# Nanobody variants against an archaeal NAD+ synthetase

The surface this nanobody covers combines a helix bearing phenylalanines and lysines, a glycine-rich loop, and neighbouring hydrophobic and charged patches. It belongs to the NH3-dependent NAD+ synthetase of Candidatus Altarchaeales, and the sequence shown may be one domain of the enzyme.

Target: MENFNLDCEKFEEKCVKFINDYVKQNKIKCIVLGVSGGIDSAVCAYLLAKADIRKIFVIMPIKGITPDNDIEDAKEISNILNAETICIEINPLVEKFTKILNFDEKHDKKAIGNLTARVRMSILYAVANKNSGIVCGTGDKSEILIGYFTKYGDGGCDILPIAGLYKTQVKILAKHLGISEKITAKKSSPRLWKNQKARDEIGMDYDKTDKILMMREKGMNADKISEKTGISIENVEKIFEMNKAGQHKRNLPVGFKFF

Starting nanobody: QLQLVESGGGLVQPGGSLRLSCEASGFTAFHYTEAWYRQAPGKQRELVAFIDFLDSTYYADSVKGRFTISRDNAKNTVYLQMNSLRPEDTAIYYCAKQVIGPIHKILEYWGKGTPVTVSS

All structures and binding effects here are computed, not measured, and may be mistaken. Numbering runs sequentially along each chain rather than following an antibody scheme. Each variant is built on and compared with the current lead, initially the starting nanobody.

## L54N and I103Q

What happens when amide side chains replace Leu54 in the binder's CDR2 loop and Ile103 in CDR3?

Prediction: The variant is predicted to bind far more weakly and is set aside. Leu54 rests against target Lys10 and Phe11, with a backbone hydrogen bond to Lys10, while Ile103 only grazes the target around Gly155. The variant cannot be placed reliably, so its contacts are unknown, and either mutation could be responsible.

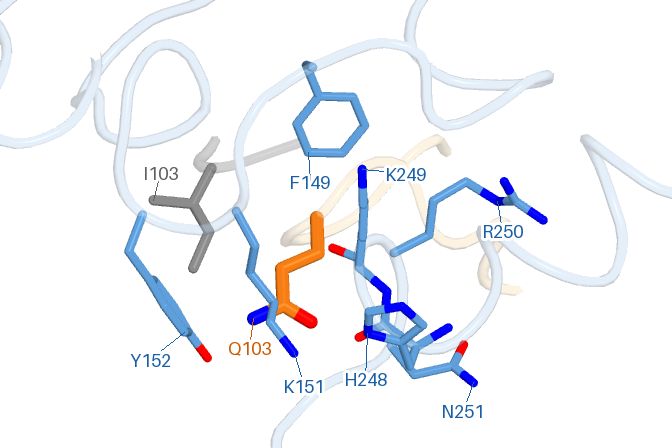
I103Q overlaid on the earlier pose near target Phe149, Tyr152 and Lys249, with the old side chain gray, the new orange and target residues blue. These views use one predicted model apiece and draw its polar contacts as dashes; some don't hold up in repeat predictions, and the text doesn't count them.

## L54I and K105D

How does the binder fare with isoleucine at 54 and a charge reversal at CDR3 position 105?

Prediction: Predicted binding is much weaker, so the current lead stays. Lys105 hydrogen-bonds to the backbone of target Lys249 and Asn251 and lies along Arg250 to Leu252. No dependable pose emerges for the variant. Aspartate may be too short and cannot donate such bonds, but reshaping Leu54 could also matter.

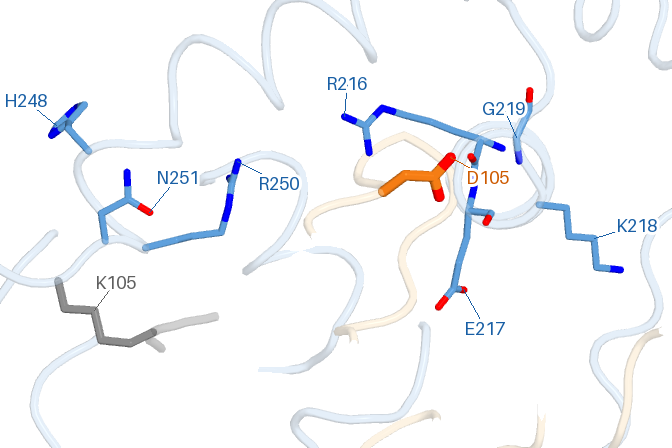
K105D overlaid on the earlier pose near target Glu217, Arg250 and Asn251.

## H31T and P102G

What follows from threonine at CDR1 position 31 and glycine at CDR3 position 102?

Prediction: The pair comes out behind in the prediction and is dropped. His31 hydrogen-bonds to the backbone of target Leu160, Pro161, Ala163 and Gly164, and Pro102 leans on target Asp158. The new arrangement is uncertain. Threonine may fall short of that backbone, or glycine may loosen CDR3.

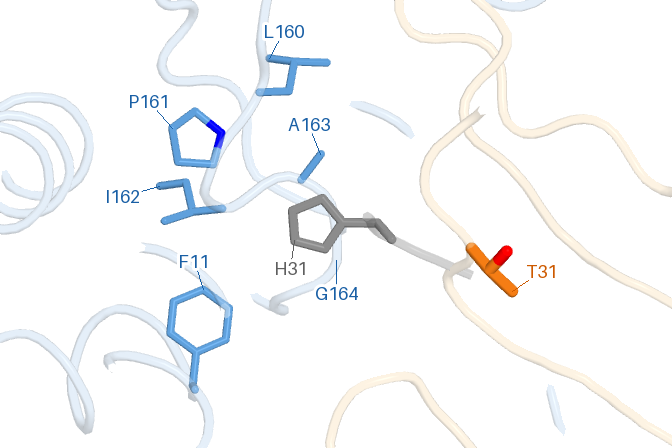
H31T overlaid on the earlier pose beside target Phe11 and Leu160 to Gly164.

## I106Y

What does an aromatic ring do at CDR3 position 106?

Prediction: I106Y is predicted to be harmless, with no clear gain, and is not adopted. Tyrosine trades isoleucine's contact with target Ile144 for Leu145, while keeping both the packing and the backbone-to-backbone hydrogen bond with target Arg250. That bond needs no particular side chain, which may explain the tolerance.

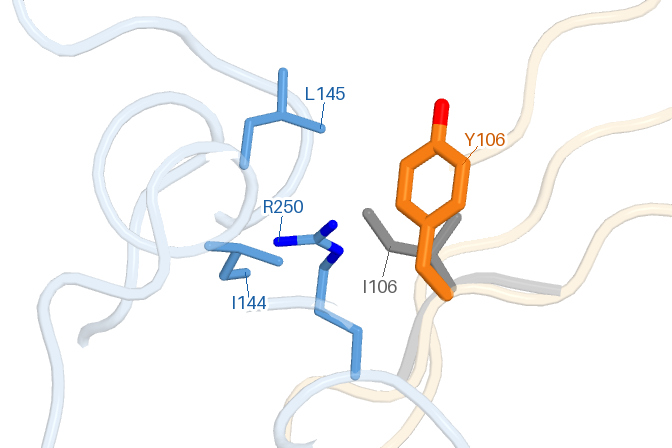
I106Y with target Ile144, Leu145 and Arg250.

## F30G and F50M

What if the binder's Phe30 in CDR1 becomes glycine and its Phe50 in CDR2 becomes methionine?

Prediction: This variant falls far behind in the prediction and is discarded. Phe30 sits against the target helix at Phe11, Lys14, Cys15 and Phe18, whereas Phe50 only brushes target Lys218. Losing the ring at 30 seems the likelier cause, although the mutations come together and the variant has no trustworthy pose.

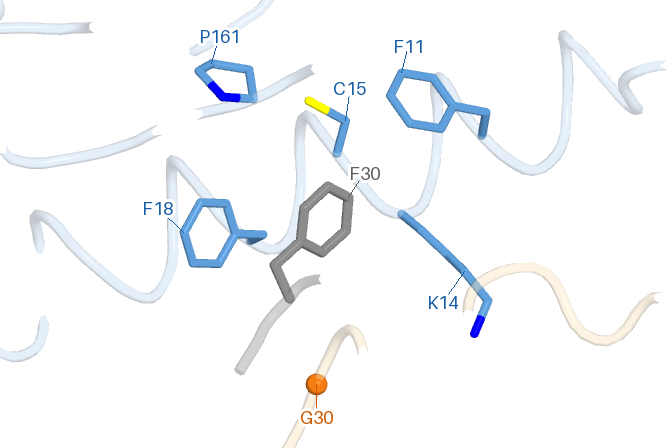
F30G overlaid on the earlier pose beside target Phe11, Lys14, Cys15 and Phe18.

## F30Y

How does adding a hydroxyl to the binder's Phe30 play out?

Prediction: F30Y is predicted to be harmful, and phenylalanine stays. Tyrosine's position against the target helix cannot be established. A plausible reading is that the largely nonpolar patch around target Phe11 and Phe18 offers a hydroxyl too little room or no partner.

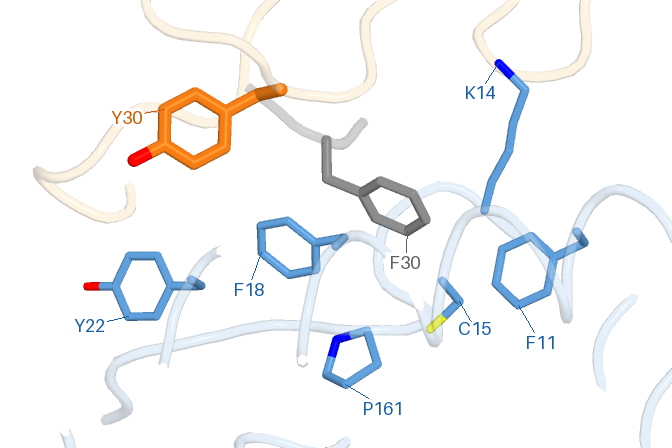
F30Y overlaid on the earlier pose near target Phe11, Cys15, Phe18 and Tyr22.

## I106L

What comes of exchanging the binder's Ile106 for its isomer, leucine?

Prediction: Predicted binding is essentially unchanged, and the current lead stands. Leucine gives up target Ile144 but retains the packing and backbone hydrogen bond with Arg250. As with tyrosine, the Ile144 contact from this position appears dispensable.

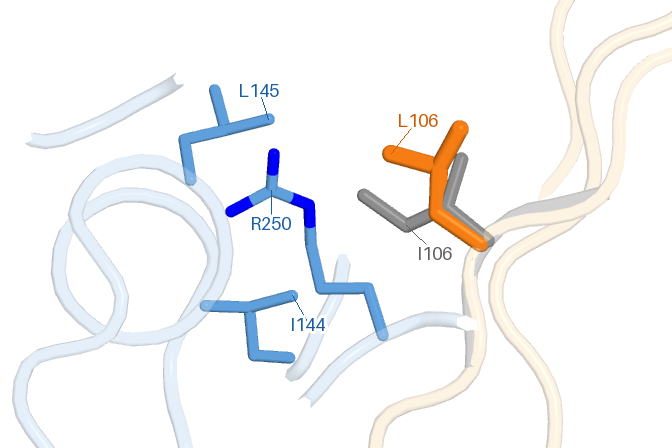
I106L with target Ile144, Leu145 and Arg250.

## I103G

What happens when CDR3 position 103 loses its side chain?

Prediction: The variant is predicted to bind far more tightly and becomes the current lead. Isoleucine skims target Gly155, Gly156, Cys157, Leu160 and Lys249, and glycine remains lightly in touch with Gly155, Cys157 and Lys249. Binder Lys105 also loses its contact with target Leu252. These contacts do not explain the gain. Perhaps removing a branched side chain relieves crowding or lets CDR3 bend more comfortably.

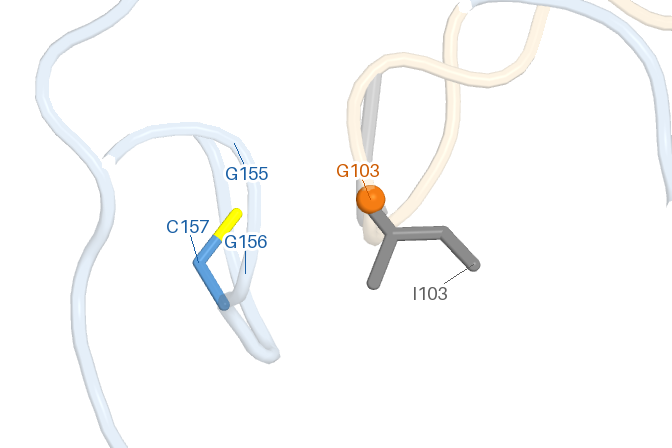
I103G beside target Gly155, Gly156 and Cys157.

## F30M and H31Q

How do methionine and glutamine compare with the rings at CDR1 positions 30 and 31?

Prediction: Predicted binding is weaker, and neither is kept. Met30 merely grazes target Phe18, where phenylalanine covers the helix face. Of histidine's hydrogen bonds to the target backbone, Gln31 retains only the one to Pro161. A new backbone bond between binder Gly103 and target Cys157 apparently fails to offset these losses.

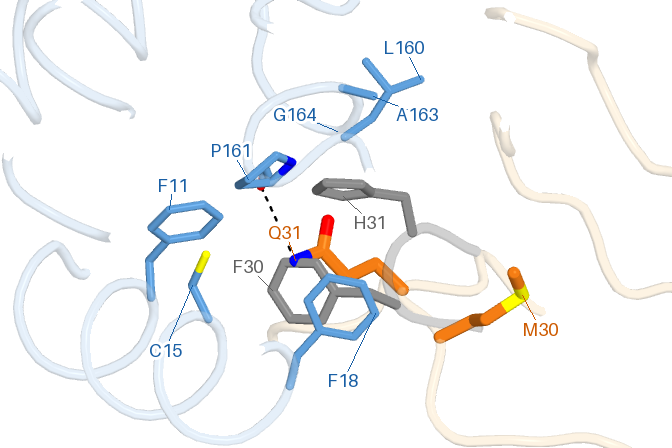
F30M and H31Q with target Phe11, Phe18, Pro161 and Ala163.

## G101L and G103P

What results when the CDR3 glycines at 101 and 103 become leucine and proline?

Prediction: The pair comes out ahead in the prediction, and both mutations enter the current lead. Like the glycines, the new residues touch the target only lightly, Leu101 at Leu160 and Pro103 at Gly155 to Cys157 and Lys249. Between them, however, binder Pro102 gains packing against target Cys157, Ile159 and Leu160. A stiffer loop may seat that proline more snugly, though neither mutation can be credited alone.

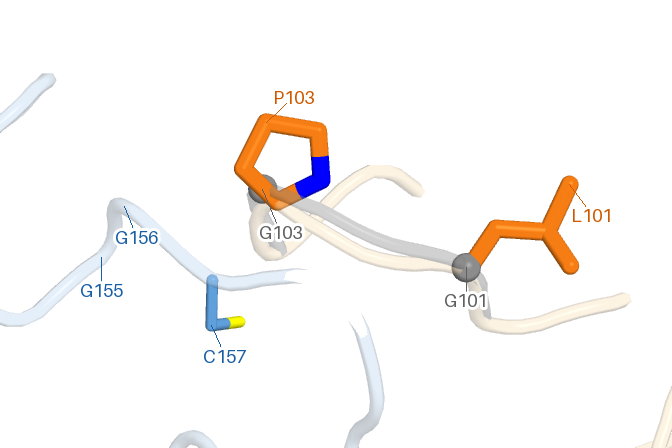
G101L and G103P with target Gly155, Gly156 and Cys157.

## L54W and H104F

What is the effect of tryptophan at CDR2 position 54 with phenylalanine at CDR3 position 104?

Prediction: Together they are predicted to be very harmful and are left behind. Trp54 keeps target Phe11 and reaches Leu6, Gly164 and Leu165, but loses leucine's packing and backbone bond with Lys10. Phe104 keeps histidine's target partners, Ile144, Phe149, Gly155 and Leu160, and adds Gly139, Asp154 and Cys157. Meanwhile, binder Phe30 shifts from target Phe11 and Lys14 toward Pro161. The added bulk may make new contacts at the expense of more valuable ones.

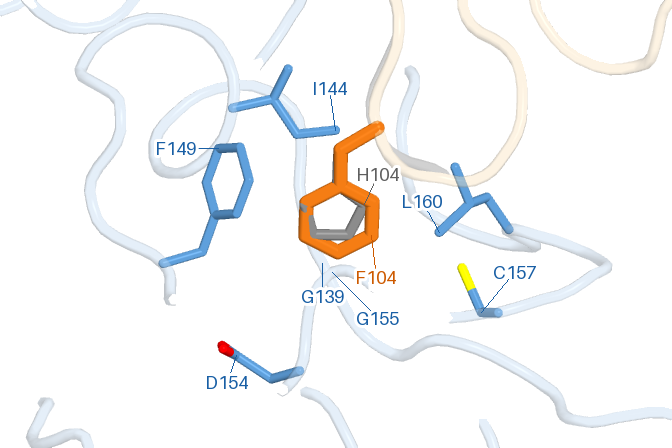
H104F among target Gly139, Ile144, Phe149, Asp154 and Leu160.

## Y58V and P103L

Where do valine at CDR2 position 58 and leucine at CDR3 position 103 leave the binder?

Prediction: It is predicted to bind more weakly, so the current lead remains. Val58 still meets target Lys218, as tyrosine does. Leu103 presses on target Gly156, which proline only skims, and binder Pro102 loses target Ile159 and Leu160. Leucine may push the loop outward, though the smaller side chain at 58 could contribute.

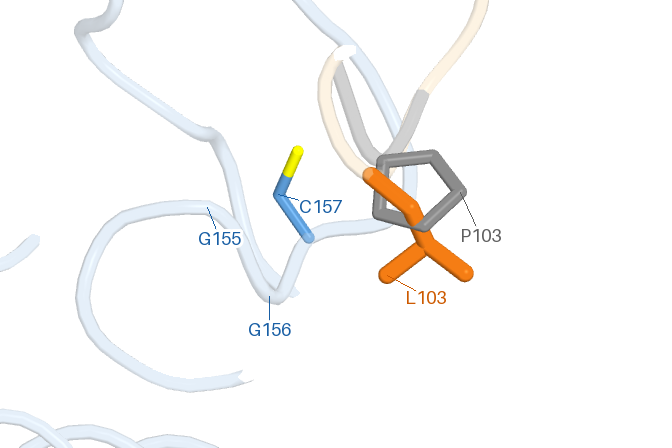
P103L beside target Gly155, Gly156 and Cys157.

## F30N and P103L

What if leucine at 103 is instead paired with asparagine at CDR1 position 30?

Prediction: Predicted binding is far weaker, and the pair is dropped. Of phenylalanine's partners on the target helix, Asn30 holds only Phe18. Leu103 again meets target Gly156, binder Pro102 loses target Cys157 and Ile159, and binder His31 loses its bond to target Ala163. A small polar residue probably covers the helix poorly, adding to the disturbance in CDR3.

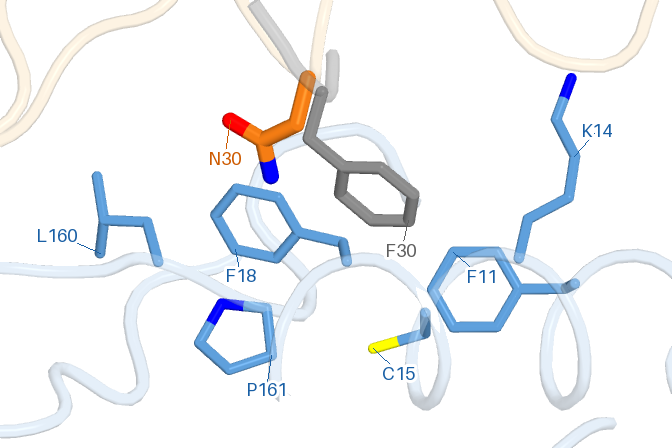
F30N with target Phe11, Lys14, Cys15 and Phe18.

## H31Y

How does tyrosine compare with histidine at CDR1 position 31?

Prediction: H31Y comes out behind in the prediction, and histidine is retained. Tyrosine adds packing against target Phe11 and Pro161 and keeps the bond to Pro161, but forfeits those to Leu160, Ala163 and Gly164. Histidine's compact ring, with its two nitrogens, seems better matched to this stretch of backbone.

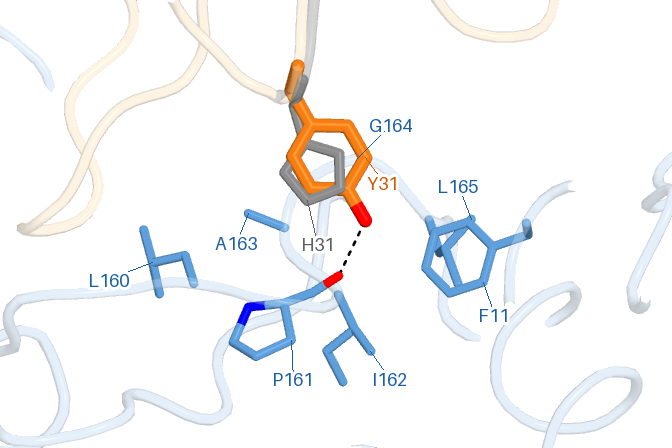
H31Y with target Phe11 and Leu160 to Leu165.

## G101L and I103P in the whole complex

The best design overall differs from the start by G101L and I103P, the latter by way of glycine. It is predicted to bind far more tightly than the starting nanobody, and its interface is modelled with moderate confidence.

Final nanobody: QLQLVESGGGLVQPGGSLRLSCEASGFTAFHYTEAWYRQAPGKQRELVAFIDFLDSTYYADSVKGRFTISRDNAKNTVYLQMNSLRPEDTAIYYCAKQVILPPHKILEYWGKGTPVTVSS

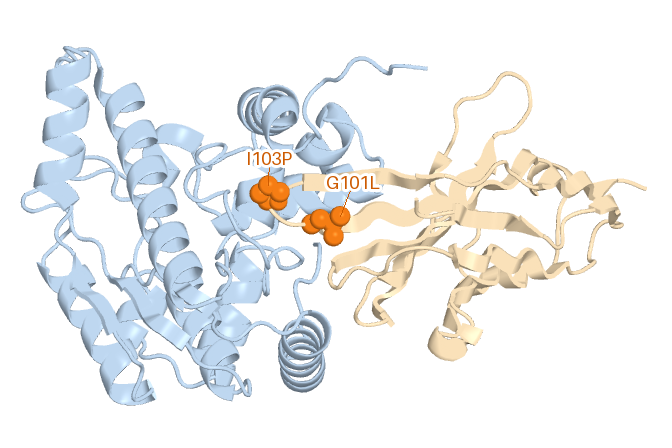
The whole final complex, with the target pale blue, the binder pale orange and the side chains from G101L and I103P as orange spheres.

## What this target wants from a binder

The predictions favor phenylalanine at binder position 30, against the target helix from Phe11 to Phe18, and histidine at 31, hydrogen-bonded to the target backbone between Leu160 and Gly164. Even tyrosine is disfavored at either position.

In CDR3, they favor a compact residue at 103, either glycine or, better, proline together with Leu101, with Pro102 lying against the target loop. Position 106 accepts isoleucine, leucine or tyrosine, each keeping the backbone bond to target Arg250.

Evidence from paired mutations, which is less specific, supports keeping binder Leu54 at target Lys10 and Phe11, binder Tyr58 at target Lys218, binder His104 at target Ile144 and Phe149, and binder Lys105 at the target backbone around Arg250. The predictions argue against long or branched side chains at 103, small or polar ones at 30, and added bulk that gains contacts while displacing Phe30 or costing hydrogen bonds.